# Fitting a minibinder to a bacterial HAD-IA hydrolase

This site on a bacterial HAD-IA family hydrolase mixes exposed aromatic and aliphatic side chains with carboxylates, serines and basic residues. A binder, here a helical one of 67 residues, has to cover the greasy surface while compensating any polar groups it takes out of water.

Target sequence: MIKAVFIDFYGTVVHEDGEVIKQVSQEIYSTGKVTDKSEIGTYWWNEFQKAFNSAYEDSFETQRKLEYESLKKTIEYFNSTANAKELSDLMFAHWIKPPIFEESKQFFEMCPVPIYVVSNIDRDDVLKAIEYHGLKPNGIFTSEDAKSYKPRKELFQFALNSTGLSAEQVVHIGDSLSSDIKGASAVGINAIWINRSKREIPNGVTAVENLLEVYNTDYFN

Starting binder: GLTRFFVDMVLELLERGERVAADGDATPEERRQMGSKVRKALAAAEASGYFVDAELERLRRVYEALQ

All structures and binding effects described here come from computation rather than experiment.

## L2M and K37Y

Taken as a whole, the L2M/K37Y variant is predicted to bind more tightly than the starting design. In the binder's N-terminal loop, Met2 keeps leucine's contacts with target Ile21, Trp44 and Phe48 but leaves Glu67. On helix 2, Lys37 only grazed target Asp36, whereas Tyr37 lies against Asp36 and Glu39.

Helix 1 also engages further: binder Met9 and Leu13 meet target Ser38, and binder Arg16 forms a salt bridge with target Asp36. Either replacement could be responsible, and both are carried forward.

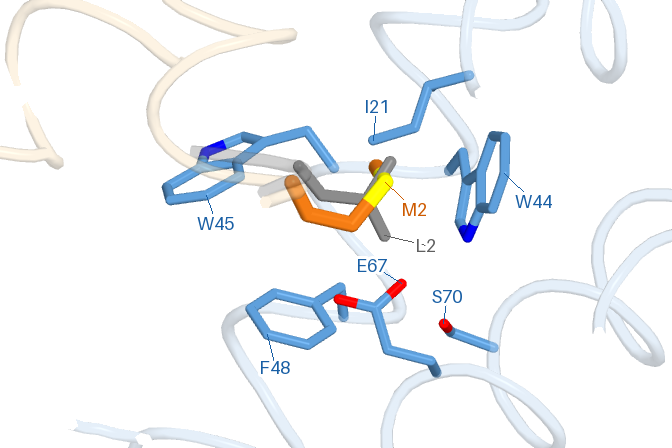
L2M near target Ile21, Trp44 and Phe48, with the old side chain gray, the new one orange and target residues blue. Each close-up shows one of several predicted models, with close polar atoms joined by dashes; the text follows the consensus of the predictions, so the two can differ.

## R16M

Introduced into the binder, R16M lowers the predicted affinity. Methionine at this helix 1 position cannot pair with target Asp36 and finds no other lasting partner. Binder Met9 and Leu13 also leave target Ser38, suggesting that the salt bridge holds this stretch of helix down. Arg16 stays.

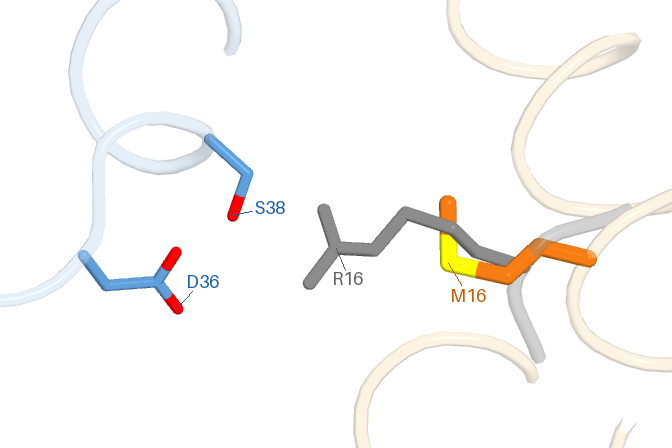
R16M beside target Asp36 and Ser38.

## E12L and Y37W

In terms of predicted binding, E12L with Y37W is a large step backward. On helix 1, Leu12 gives up glutamate's salt bridge to target Lys22. Binder Trp37 hydrogen-bonds to target Asp36 but loses Glu39, and helix 1 lets go of target Asp36 and Ser38. The lost ion pairs plausibly contribute, and neither replacement is kept.

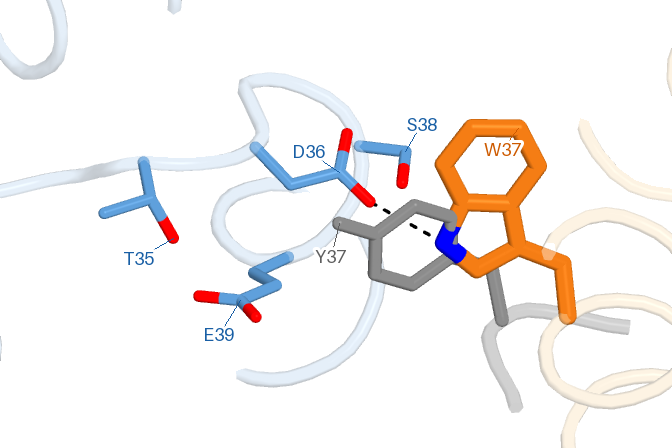
Y37W near target Asp36, Ser38 and Glu39.

## M2L and M9Q

With M2L and M9Q, the resulting binder is modelled as looser than the best design so far. Binder Leu2 keeps its hydrophobic partners and regains target Glu67. On helix 1, Gln9 retains target Ser38 but loses methionine's contact with Gly41. An amide may cover a glycine surface less well than a thioether, although the reversion could also matter. Both methionines remain.

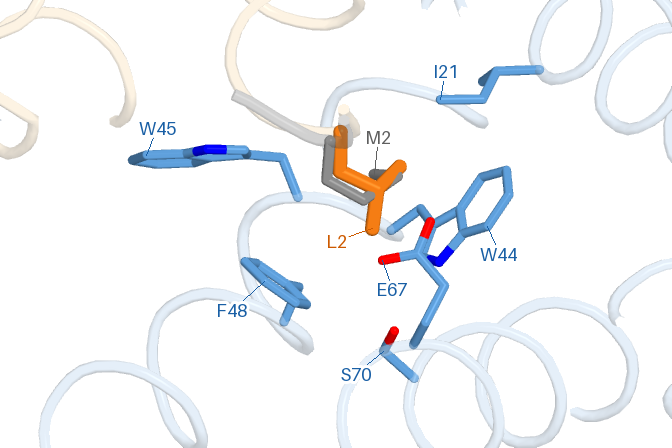
M2L among target Ile21, Trp44, Phe48 and Glu67.

## R4Q

The R4Q variant looks, by prediction, like neither a better nor a worse binder. Early in helix 1, Gln4 still rests on target Glu16. It loses arginine's hydrogen bond to target Ser197 but removes a positive charge near target Arg199, and these effects may cancel. Arg4 is retained.

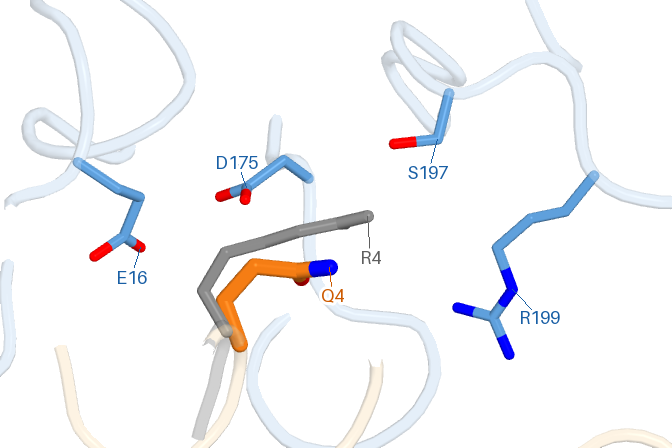
R4Q with target Glu16, Ser197 and Arg199.

## G1M and E55Q

Taken together, G1M and E55Q are expected to bind the target more tightly than the best design so far. Binder Gly1 offered only backbone hydrogen bonds, to target Glu16 and Asp17. Met1 lays a side chain against those residues and target Tyr10 and Trp95, while its backbone bonds to target Gln63 and Glu67. The backbones of binder Met2 and Thr3 take over glycine's former partners.

On helix 3, Gln55 turns a salt bridge with target Arg199 into a hydrogen bond. The added N-terminal packing is an attractive explanation, but no variant isolates it. Both replacements are kept.

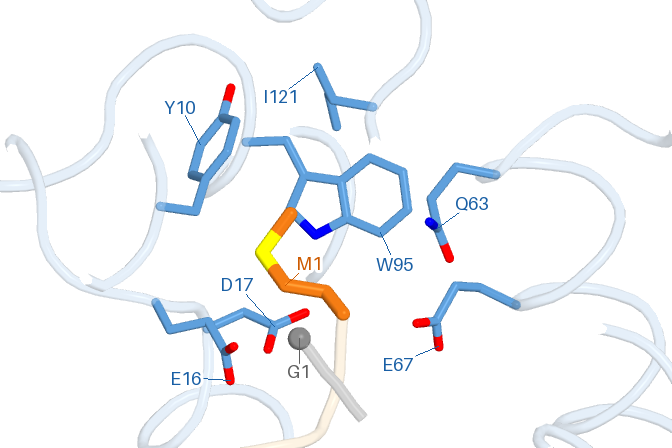
G1M among target Tyr10, Glu16, Asp17 and Trp95.

## L13F and F51V

Introducing L13F and F51V severely compromises the computed affinity. Binder Leu13 sat against target Ser38, while Phe51, in the loop after helix 2, only brushed target Arg199. The variant cannot be placed reliably on the target, so crowding by the larger ring at position 13 is only a guess. Both are discarded.

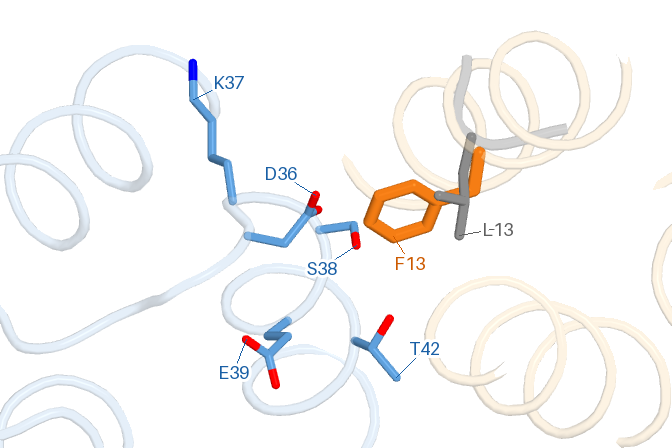
L13F laid onto the earlier design's pose, near target Asp36, Ser38 and Thr42.

## R16Y and Y50L

For modelled binding, R16Y with Y50L is a step backward. Binder Tyr16 loses the salt bridge to target Asp36. In the binder's loop, Leu50 keeps target Trp45 and the backbone bond to Arg199, but gives up tyrosine's contacts with target Ser176, Ser178 and Ser179. Given R16M, losing the arginine might alone explain the decline. Neither is adopted.

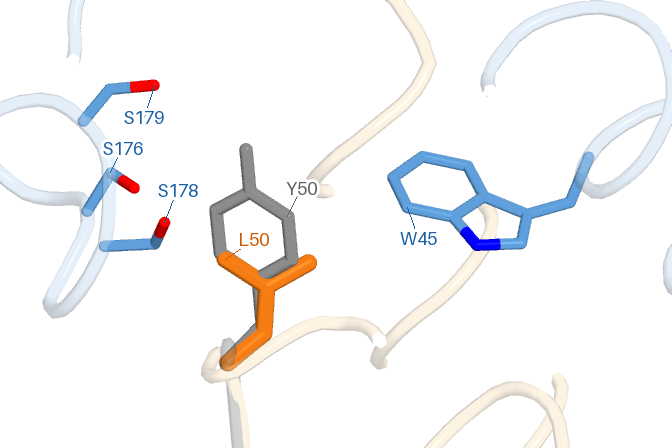
Y50L beside target Trp45, Ser176, Ser178 and Ser179.

## F5D

Here the replacement is F5D, and the result is predicted to be a far looser binder. On helix 1, Phe5 covered target Ile21, Lys22, Ser25 and Gly41. No trustworthy bound structure emerges with aspartate, but a short carboxylate would presumably forfeit that packing and be costly to bury. Phe5 stays.

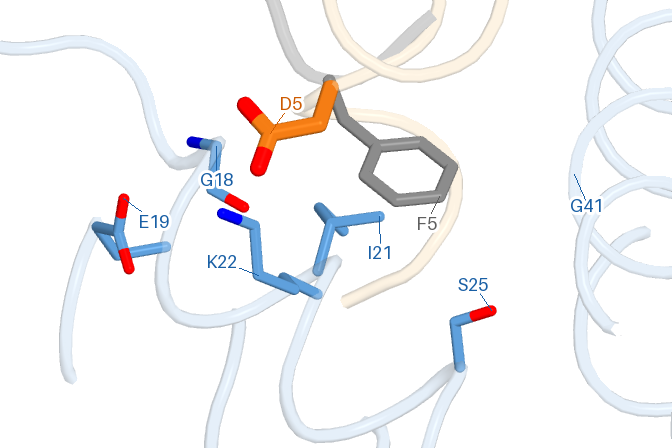
F5D superimposed on the earlier design's pose, near target Ile21, Lys22, Ser25 and Gly41.

## Y50E

The Y50E variant looks like a better binder in the model than the best design so far. Binder Glu50 gives up the ring's contacts with target Trp45, Ser178 and Ser179, and instead hydrogen-bonds to Ser176 and the backbone of Leu177. Its backbone bond to target Arg199 persists. Hydroxyls and backbone amides are good donors, so this target segment probably suits a flexible acceptor.

Elsewhere, binder Ser48 settles against target Trp45, and binder Met1 loses its backbone bonds. Glu50 is carried forward.

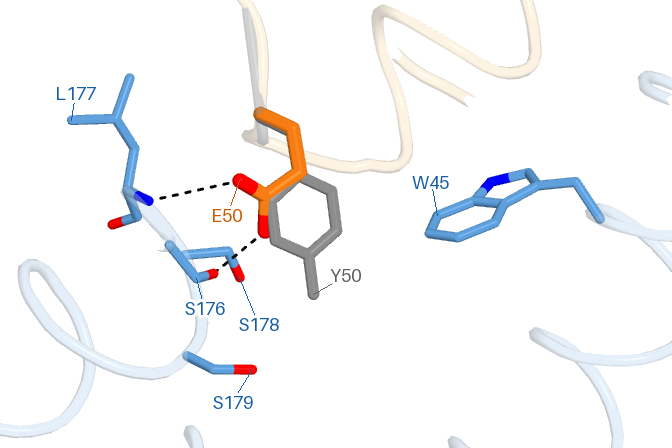
Y50E near target Trp45, Ser176 and Leu177.

## Y37P and A41L

Taken as a pair, Y37P and A41L are predicted to weaken binding greatly. On helix 2, Leu41 reaches target Thr42, which alanine scarcely met, but Pro37 loses tyrosine's packing against target Asp36 and Glu39. Helix 1 also slips off target Ser38. Proline lacks an amide hydrogen and may distort helix 2. Both are dropped.

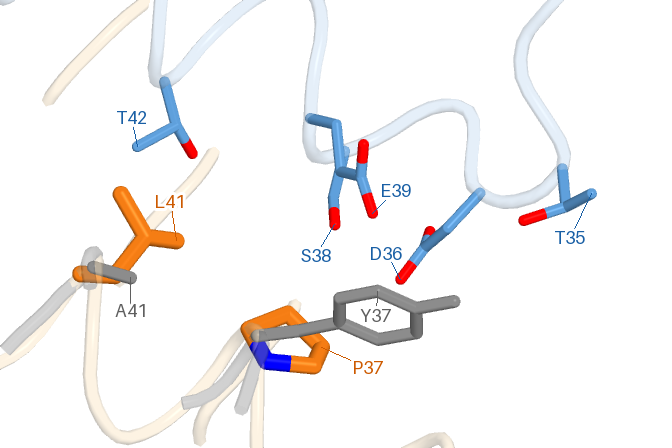
Y37P and A41L with target Asp36, Glu39 and Thr42.

## F6K

Placed in helix 1, F6K sharply reduces the expected affinity. Lys6 still touches target Trp45, as phenylalanine did, and adds a hydrogen bond to target Gln49. However, binder Met2 and Thr3 lose that tryptophan, and Met2 loses its backbone bond to target Asp17. The aromatic ring seems to help seat the N-terminus, and it is retained.

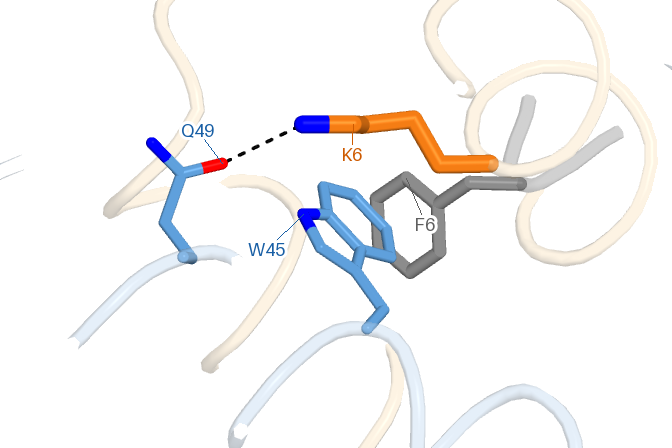
F6K beside target Trp45 and Gln49.

## E50Q

In terms of computed binding, E50Q is neither a gain nor a loss. Binder Gln50 keeps the hydrogen bonds to target Ser176 and Arg199 but loses the one to Leu177, while binder Met1 regains a backbone bond to target Glu67. Bonding to the serine may therefore matter more than negative charge. Glu50 remains.

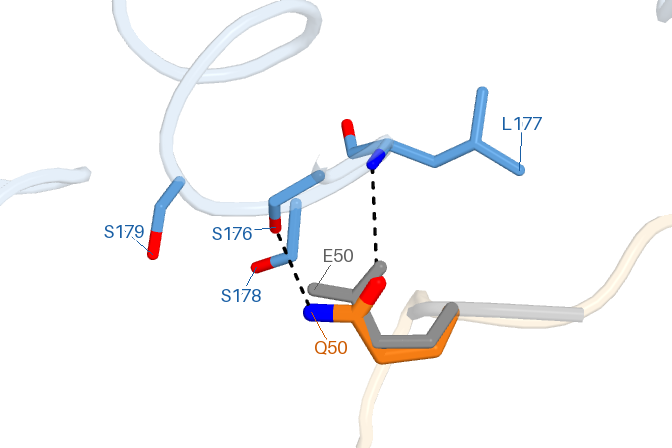
E50Q near target Ser176 and Leu177.

## A44V and S48F

With A44V and S48F, the resulting binder is predicted to be looser than the best design so far. On helix 2, Val44 presses on target Trp45 and Asn46, which alanine only skimmed. Binder Phe48 keeps serine's contact with target Trp45 and adds Gln49. These added contacts do not explain the decline, and neither replacement is kept.

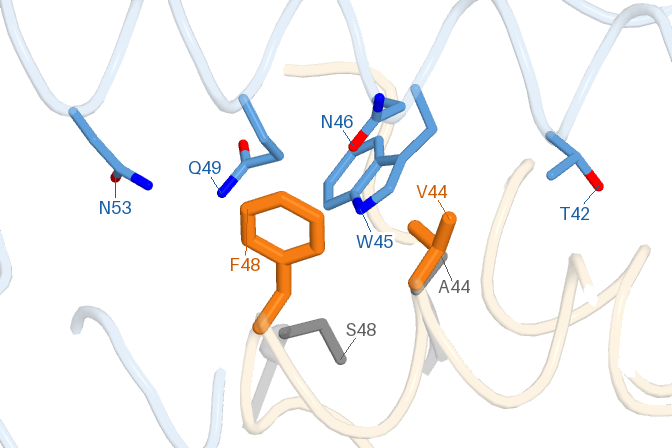
S48F and A44V near target Trp45, Asn46 and Gln49.

## G17A and V52T

The G17A/V52T variant looks no better and no worse in predicted binding. Position 17 on helix 1 has no lasting target partner as either residue. In the binder's loop, Thr52 resembles valine in shape and likewise rests on target Glu200 and Pro202. Neither is carried forward.

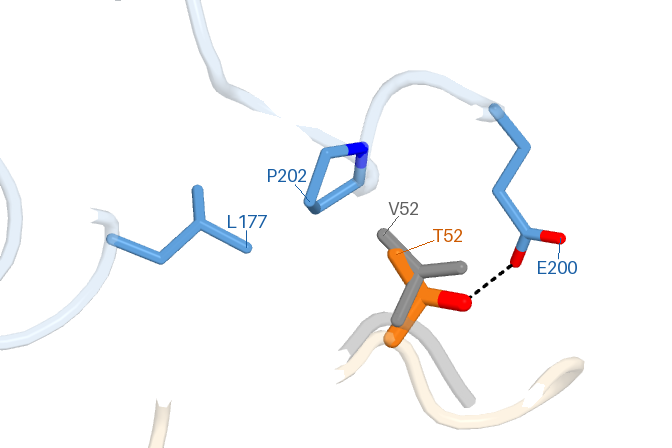
V52T beside target Glu200 and Pro202.

## G1M, L2M, K37Y, Y50E and E55Q together

The best design overall carries these replacements. It is predicted to bind far better than the start, with a confidently modelled interface.

Final binder: MMTRFFVDMVLELLERGERVAADGDATPEERRQMGSYVRKALAAAEASGEFVDAQLERLRRVYEALQ

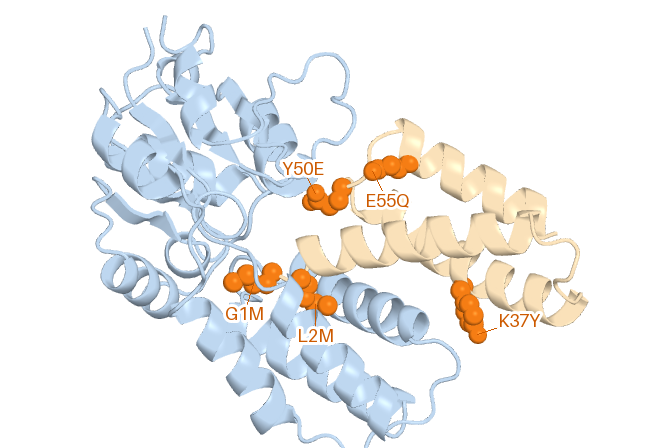
The final complex, with the target pale blue, the binder pale orange and side chains that differ from the start as orange spheres.

The predictions favor a hydrophobic N-terminal anchor whose backbone bonds to target Glu16 and Asp17. Binder Met1 lies against target Tyr10 and Trp95, and binder Met2 against target Ile21, Trp44 and Phe48, though each arrived with another replacement. The clearest evidence concerns binder Phe5 and Phe6, covering target Ile21 and Trp45 respectively, where the charged residues tried are heavily penalized.

Around that anchor, the models prefer binder Arg16 paired with target Asp36, and glutamate or glutamine at position 50 bonded to target Ser176. Paired replacements give more tentative support to binder Met9, Leu13 and Tyr37 along target Asp36 to Gly41. Binder positions 4, 17 and 52 tolerate the changes tried. The predictions argue against removing the salt bridge to target Asp36 and, less certainly, against proline or extra bulk in helix 2, even when that bulk adds contacts.